# Side-chain replacements in a minibinder against ribonuclease VapC

Target, ribonuclease VapC: MTAAIDTNVLAYAQGVNDPARLSEAEALLRAIGTNAVLPTIVLAELFYVLIRKGRRTHAEARDIVLEWARVIPVLQQRPHWLNAAVELAAAHRLGIWDAAILDAAADAGCELLLSEDMQHGFRWRGVTVVDPFAQPDHPLLERLRAES

Starting binder: MRDEDEYDEYEDEEERERRRKSRARFMLLLFPIALGRVKKFLKNPNYDPDQRRKYLDRFESNIRRFREFLEEFERRRRERRR

Computed backbone of the complex, before any changes:
């Protein structure tokens, strides 16, 4: 079982957005990181978040993003991803970058997308969106932990 | 020299300490994950030689990064005790 990780989970692990979530995000990533993947768009957004909200320099943000990419596999966008993303975004009122992240996760065969910014339980092309902080005991998340 | 140089000195030192602690915490998170992925790879009998080489290269790179971190951490600790 494979899970895609959304930007806020990584940002919390860097002490950004909500420092109170740092330890919880670290514990999550330690528990499931062996079965995680990172959409390219998530890493691009993390770069922005580290600079604008995390007060990192561009060089520090670069190093952090590349360290994540070195350890956790990165999902590339498929050819023509934009067509699928705009159709998904229009049909379900998603932001375009959220739709692109979902498309990459679905194309890679992920069963989970761990995200608190999309509607919990949203399911599309075999991917289920789960908020790991609101529902840490979700059955799919517990299965992911057991397989990690 | 301007007053901003003294102000910048205090902020730079405080931020450098914060960033060093953050980097240490990050590396301590990443190393167990990297090790776990190698362990998962070793349990998978279906990987071909190119995939095996890729995973081993990635793991070696992660170990090198962790070693570099430990060497820098020890160097800074010795400088503070001087």
């Amino acid at each position: 079982m494979t899970a895609a990780i959304d930007t806020n989970v990584l940002a919390y692990a860097q002490g950004v957005n909500d420092p109170a979530r740092l330890s919880e995000a670290e514990a999550l990533l330690r528990a499931i990181g062996t079965n995680a993947v990172l959409p390219t768009i998530v890493l691009a957004e993390l770069f922005y978040v580290l600079i604008r909200k995390g007060r990192r320099t561009h060089a520090e943000a670069r190093d952090i993003v590349l360290e994540w990419a070195r350890v956790i596999p990165v999902l590339q966008q498929r050819p023509h991803w934009l067509n699928a993303a705009v159709e998904l975004a229009a049909a379900h009122r998603l932001g375009i970058w959220d739709a692109a992240i979902l498309d990459a996760a679905a194309d890679a065969g992920c069963e989970l997308l761990l995200s608190e910014d999309m509607q919990h339980g949203f399911r599309w092309r075999g991917v289920t969106v789960v908020d790991p902080f609101a529902q840490p005991d979700h059955p799919l998340l517990e299965r992911l932990r057991a397989e990690s | 020299m301007r007053d901003e140089d003294e102000y910048d000195e205090y902020e730079d030192e405080e931020e450098r300490e914060r960033r060093r602690k953050s980097r240490a915490r990050f590396m301590l998170l990443l190393f167990p994950i990297a090790l776990g992925r190698v362990k998962k790879f070793l349990k998978n009998p279906n990987y071909d030689p190119d995939q095996r080489r890729k995973y081993l290269d990635r793991f070696e790179s992660n170990i090198r990064r962790f070693r570099e971190f430990l060497e820098e951490f020890e160097r800074r600790r010795r400088e503070r005790r001087r």

All structures and outcomes below were predicted by a model, and none was verified by measurement.

## 1. Candidate I33W/K40L

Binder Ile33 lay against target Leu29, Gly33 and Val71, while binder Lys40 hydrogen-bonded to target Asn35 and the Thr34 backbone. The I33W/K40L variant was predicted to bind far less strongly than the start and was dropped. No reliable pose emerged, so crowding by tryptophan and lost hydrogen bonds were only possible explanations.

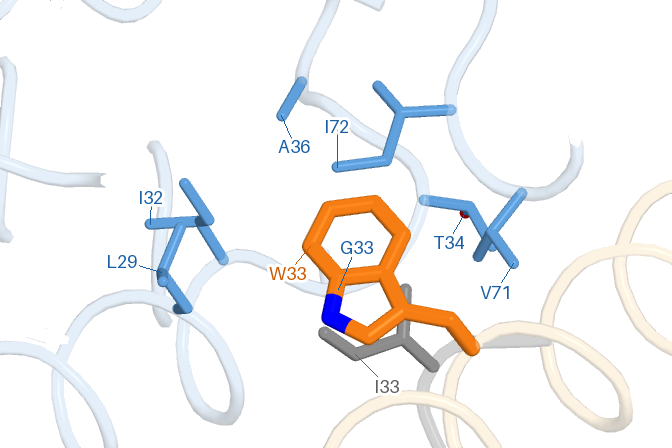
I33W near target Leu29, Gly33 and Val71, with the old side chain gray, the new one orange and target residues blue. Dashes in these pictures mark polar contacts in a single prediction; the text follows the consensus of the predictions, so the two can differ.

## 2. Candidate R19H/L28F/L30Y

Binder Arg19 formed a salt bridge with target Glu60, Leu28 grazed target Arg30, and Leu30 rested on target Glu67, Trp68 and Val71. Introducing R19H/L28F/L30Y greatly decreased predicted affinity, so the start stayed. In the binder, His19 lost the bridge, Phe28 made no lasting contact and Tyr30 missed target Trp68. Binder Arg25 and Phe26 also lost contacts, suggesting a poorly seated helix.

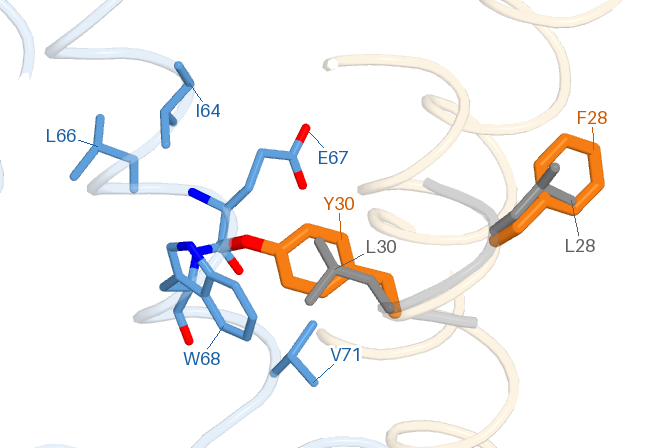
L30Y and L28F, with target Glu67, Trp68 and Val71.

## 3. Candidate S22R/L42K

Binder Ser22 brushed target Arg56, and Leu42 had no regular partner. Given S22R/L42K, predicted binding rose, and both were kept. The new Arg22 bridged to target Glu60, which binder Arg19 stopped doing, and lay against target Arg56 despite their like charges. Binder Met27, Ile33 and Phe66 gained packing. Arg22 seemed the likelier contributor, since binder Lys42 stayed off the interface, but neither was tested alone.

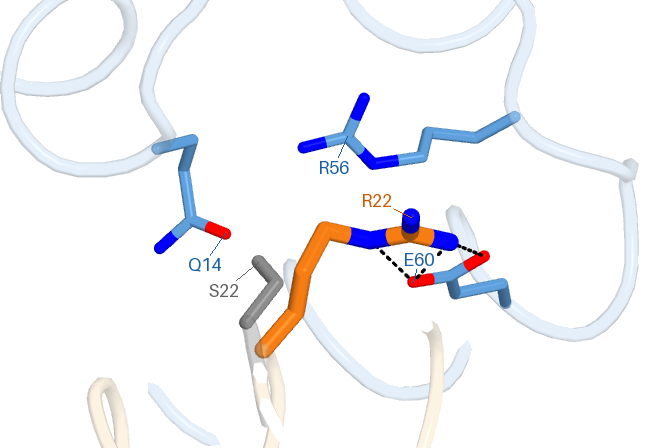
S22R beside target Gln14, Arg56 and Glu60.

## 4. Candidate D8N/L30F

Binder Asp8 had no stable target contact, while Leu30 sat on target Glu67, Trp68 and Val71. The predicted call on D8N/L30F was sharply reduced binding, and it was discarded. Binder Asn8 remained unengaged and Phe30 kept leucine's partners, so the contacts did not explain the loss. The rigid ring may have fitted less well.

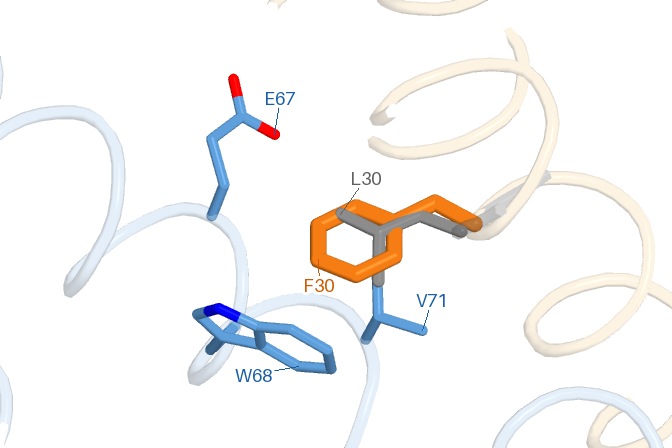
L30F against target Glu67, Trp68 and Val71.

## 5. Candidate R19K/N62Q

Binder Arg19 leaned on target Glu60, and Asn62 hydrogen-bonded to the backbone of target Arg70. R19K/N62Q left modelled binding about unchanged and was not adopted. Binder Lys19 gained a salt bridge to Glu60, but Gln62 lost the hydrogen bond and Arg65 its bridge to target Glu67. These changes perhaps cancelled.

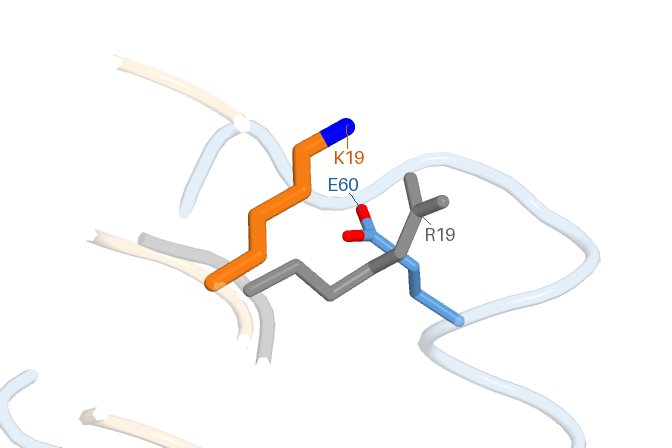
R19K next to target Glu60.

## 6. Candidate R22W/M27N

Binder Arg22 engaged target Arg56 and Glu60, and Met27 touched target Glu67. The R22W/M27N variant was computed to bind much less strongly than the best design so far and was set aside. Binder Trp22 turned to target Gln14, Gly15 and Leu22, while the shorter Asn27 lost contact. Binder Arg19 recovered its Glu60 bridge, apparently without making up the difference.

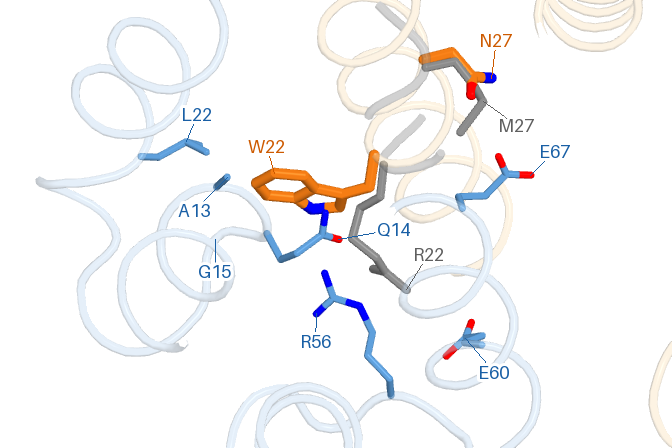
R22W and M27N, with target Gln14, Leu22, Glu60 and Glu67.

## 7. Candidate D5S/D8N

Neither Asp5 nor Asp8 of the binder consistently met the target. Introducing D5S/D8N left predicted affinity about the same, and neither was kept. The new residues were equally unengaged. That D8N was tolerated here pointed to L30F as the problem in candidate 4.

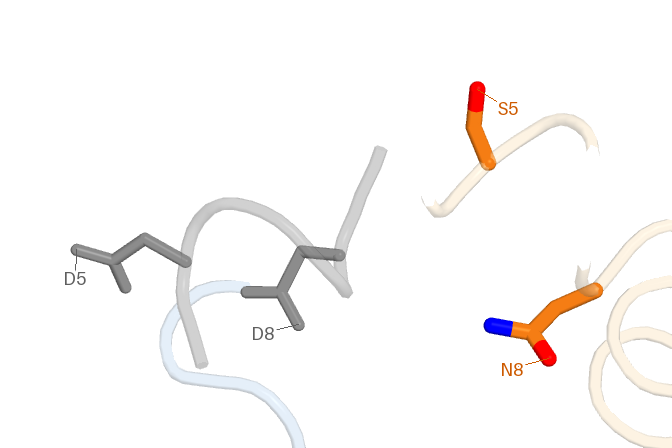
D8N and D5S, with the old binder laid onto the new pose and no target residue nearby.

## 8. Candidate R23T/L29N

Binder Arg23 had no regular partner, whereas binder Leu29 nestled among target Glu26, Leu29, Arg30 and Trp68. With R23T/L29N, predicted binding dropped steeply, and the pair was rejected. Binder Thr23 grazed target Gln14, Asn29 lost the packing, and the pose shifted. A polar amide probably suited this greasy patch poorly.

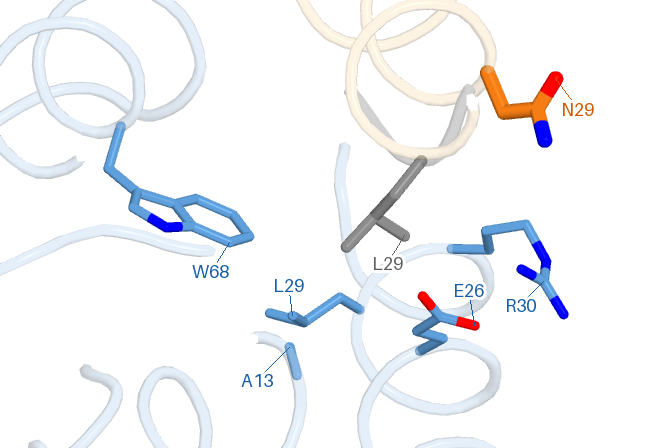
L29N among target Glu26, Leu29, Arg30 and Trp68.

## 9. Candidate A34I/F59A

Binder Ala34 touched target Val71, and Phe59 lay outside the interface. The prediction for A34I/F59A was enhanced binding, making it the best design so far. Binder Ile34 still met Val71, perhaps covering it more fully, while Ala59 stayed clear of the target. Elsewhere in the binder, Lys40 and Arg65 gained packing and Ile33 and Phe66 lost some, so the helices may also have resettled.

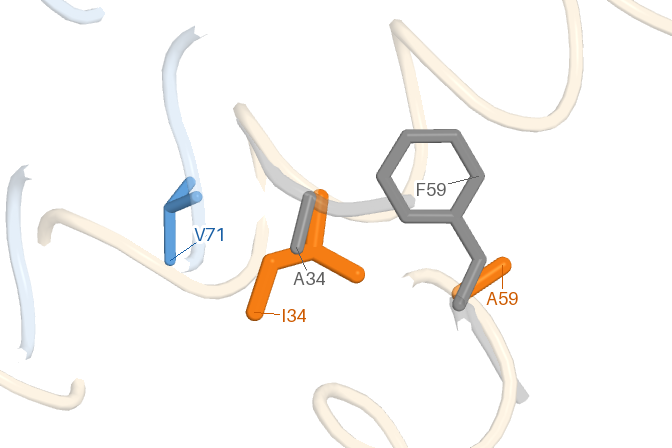
A34I and F59A, with target Val71.

## 10. Candidate R25H/F26E

Binder Arg25 touched target Leu22, hydrogen-bonded to Ser23 and bridged to Glu26. Binder Phe26 covered target Ile64, Glu67 and Trp68. R25H/F26E greatly weakened predicted binding and was dropped. His25 made only a hydrogen bond to target Glu26, and the new glutamate lost target Trp68. Placing a negative charge against target Ile64 and Glu67 was probably costly.

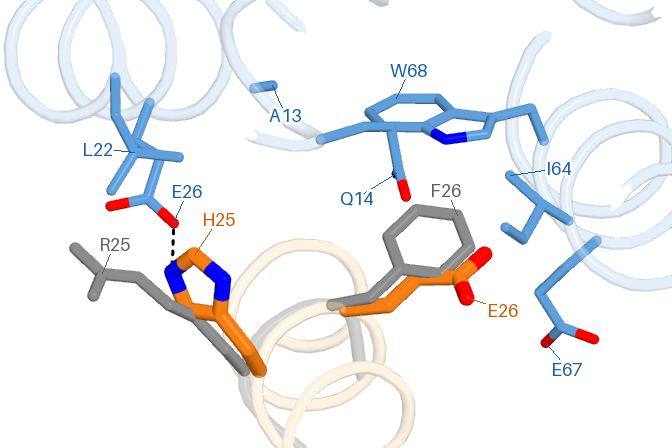
F26E and R25H, with target Glu26, Ile64, Glu67 and Trp68.

## 11. Candidate E6V/D12T/P32E

Binder Pro32 rested on target Arg30, while binder Glu6 and Asp12 had no lasting partners. The E6V/D12T/P32E variant was predicted to bind more strongly than the best design so far and replaced it. Glu32 kept the packing and added a salt bridge to target Arg30, whereas binder Val6 and Thr12 stayed unengaged. Charge pairing and removing a proline from a helix were plausible reasons, though no replacement was isolated.

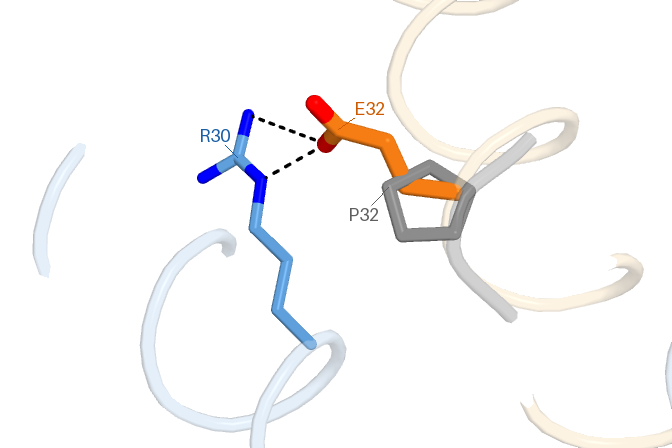
P32E beside target Arg30.

## 12. Candidate V38I/Y55L

Binder Val38 and Tyr55 had no persistent target contacts. Introducing V38I/Y55L greatly decreased computed affinity, and it was discarded. The new residues also stayed off the target, yet binder Arg19, Met27 and Phe66 lost packing, while Arg23 gained a bridge to target Glu67. Altered packing within the binder may have been responsible.

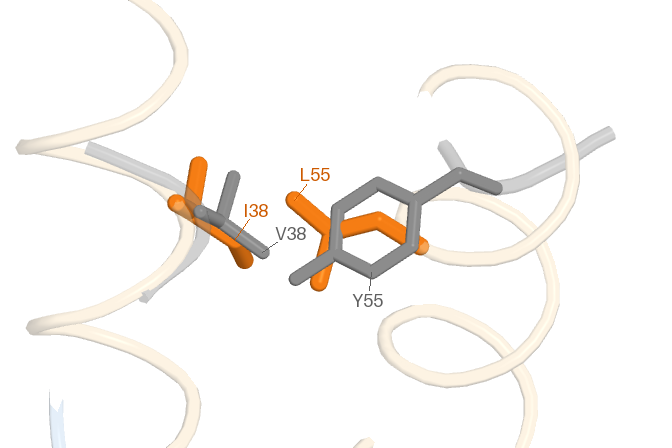
V38I and Y55L, with no target residue close enough to draw.

## 13. Candidate R2K/E17L

Binder Arg2 and Glu17 lay outside the interface. Given R2K/E17L, predicted binding dropped, and neither was retained. Neither new residue engaged the target. Binder Arg23 gained a bridge, but Arg19 and Met27 lost packing and Arg37 lost its hydrogen bond to target Ala36, suggesting an indirect effect.

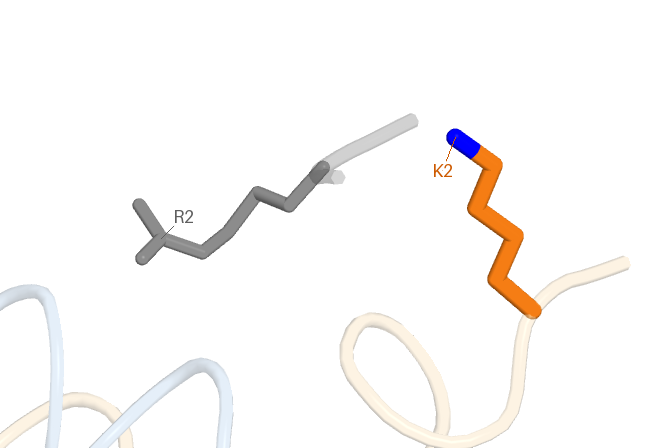
R2K, with the old binder overlaid on the new pose and no target residue nearby.

## 14. Candidate E9P/G36A

Binder Glu9 had no regular partner, and Gly36 skimmed target Thr34. The predicted call on E9P/G36A was essentially no effect on binding, so it was not adopted. Binder Pro9 remained unengaged and Ala36 still only skimmed Thr34. New packing of binder Met1 on target Asp63 apparently added little.

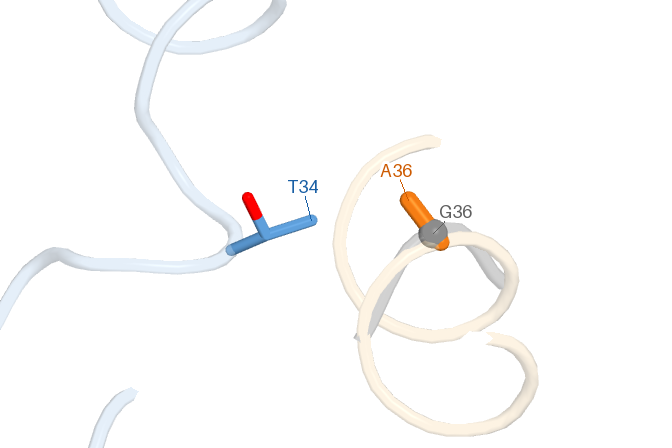
G36A near target Thr34.

## 15. Candidate D8N/R65S

Binder Asp8 was unengaged, while Arg65 bridged to target Glu67 close to the like-charged target Arg70. D8N/R65S left predicted binding about level and was not kept. Ser65 lost the bridge and merely brushed Arg70. Reduced repulsion and new contacts from binder Tyr7, Arg23 and Asn62 may have compensated.

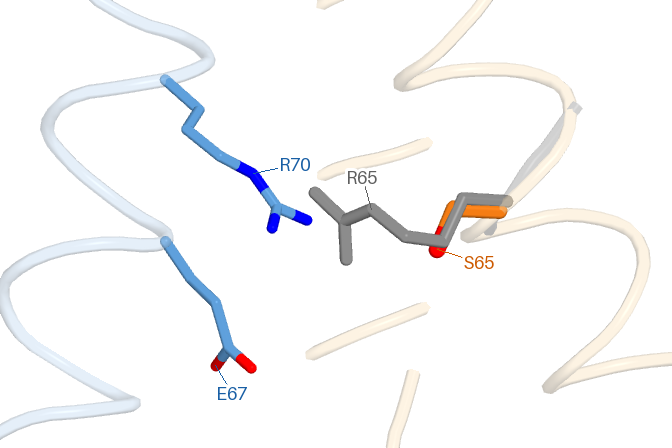
R65S with target Glu67 and Arg70.

## 16. Candidate R58Y/F66M

Binder Arg58 no longer had a stable target contact, and Phe66 lay on target Val71. The R58Y/F66M variant was predicted to bind far less strongly than the best design so far and was rejected. Neither new residue held the target, and binder Asn62 came off target Arg70. The phenylalanine ring may have braced both the interface and the binder's fold.

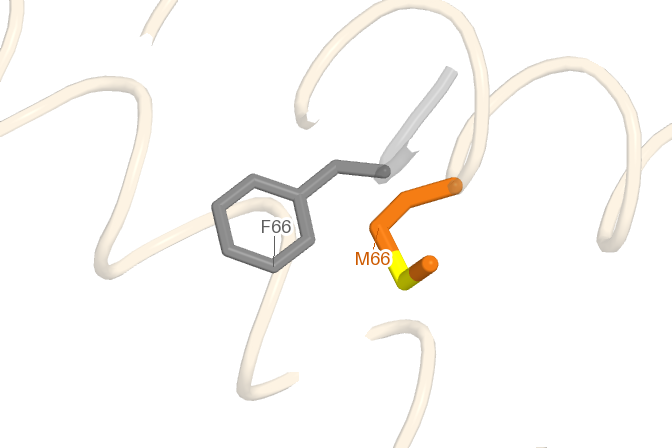
F66M, with the old binder superimposed on the new pose and no target residue in range.

## 17. Candidate L29I/I33M

Binder Leu29 contacted target Glu26, Leu29, Arg30 and Trp68, and binder Ile33 met target Leu29, Gly33 and Val71. Introducing L29I/I33M sharply decreased predicted affinity, and it was dropped. Ile29 retained only target Glu26 and Arg30, while Met33 touched target Gly33, Trp68 and Ile72. Both lost target Leu29, suggesting that shape mattered as well as hydrophobicity.

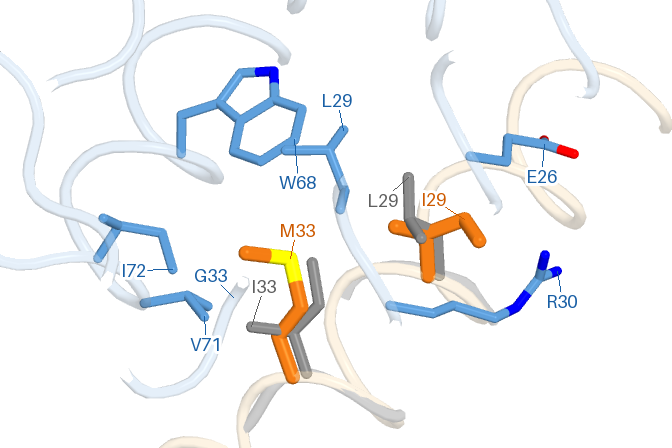
I33M and L29I, with target Leu29, Gly33, Trp68 and Val71.

## The best design and what the predictions favored

Candidate 11 was the best overall, carrying E6V/D12T/S22R/P32E/A34I/L42K/F59A. It was predicted to bind far better than the start, with a confidently modelled interface.

Final binder: MRDEDVYDEYETEEERERRRKRRARFMLLLFEIILGRVKKFKKNPNYDPDQRRKYLDRAESNIRRFREFLEEFERRRRERRR

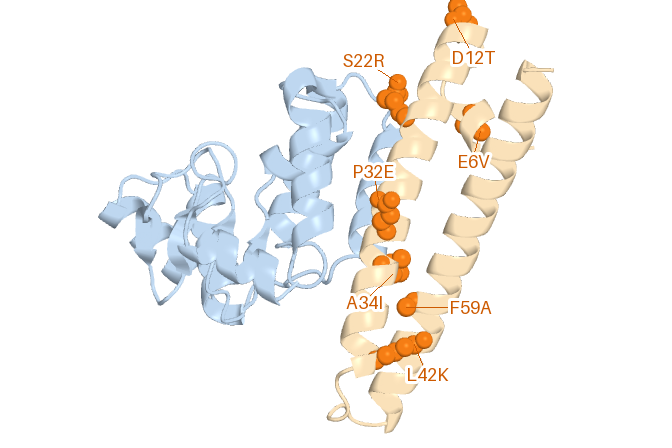
The final complex, with the target pale blue, the binder pale orange and side chains that differ from the start as orange spheres.

The predictions favored a binder helix presenting aromatic Phe26 and aliphatic Leu29, Leu30, Ile33 and Ile34 to the hydrophobic patch of target Leu29, Ile64, Trp68 and Val71. Binder Phe66 joined in from the next helix.

Around that core, they favored complementary charges: binder Arg22 with target Glu60, Arg25 with target Glu26, and Glu32 with target Arg30. Binder Arg37 and Lys40 supplied hydrogen bonds to the target loop from Gly33 to Ala36. Binder positions 5, 8, 9, 36, 62 and 65 tolerated the replacements tried.

The predictions argued against aromatic bulk at binder positions 30 and 33, polar or charged residues at 26 and 29, and even conservative reshaping of 29 and 33 together. Positions off the interface were not automatically safe to change. Because replacements always came in groups, each single-position preference remained an inference.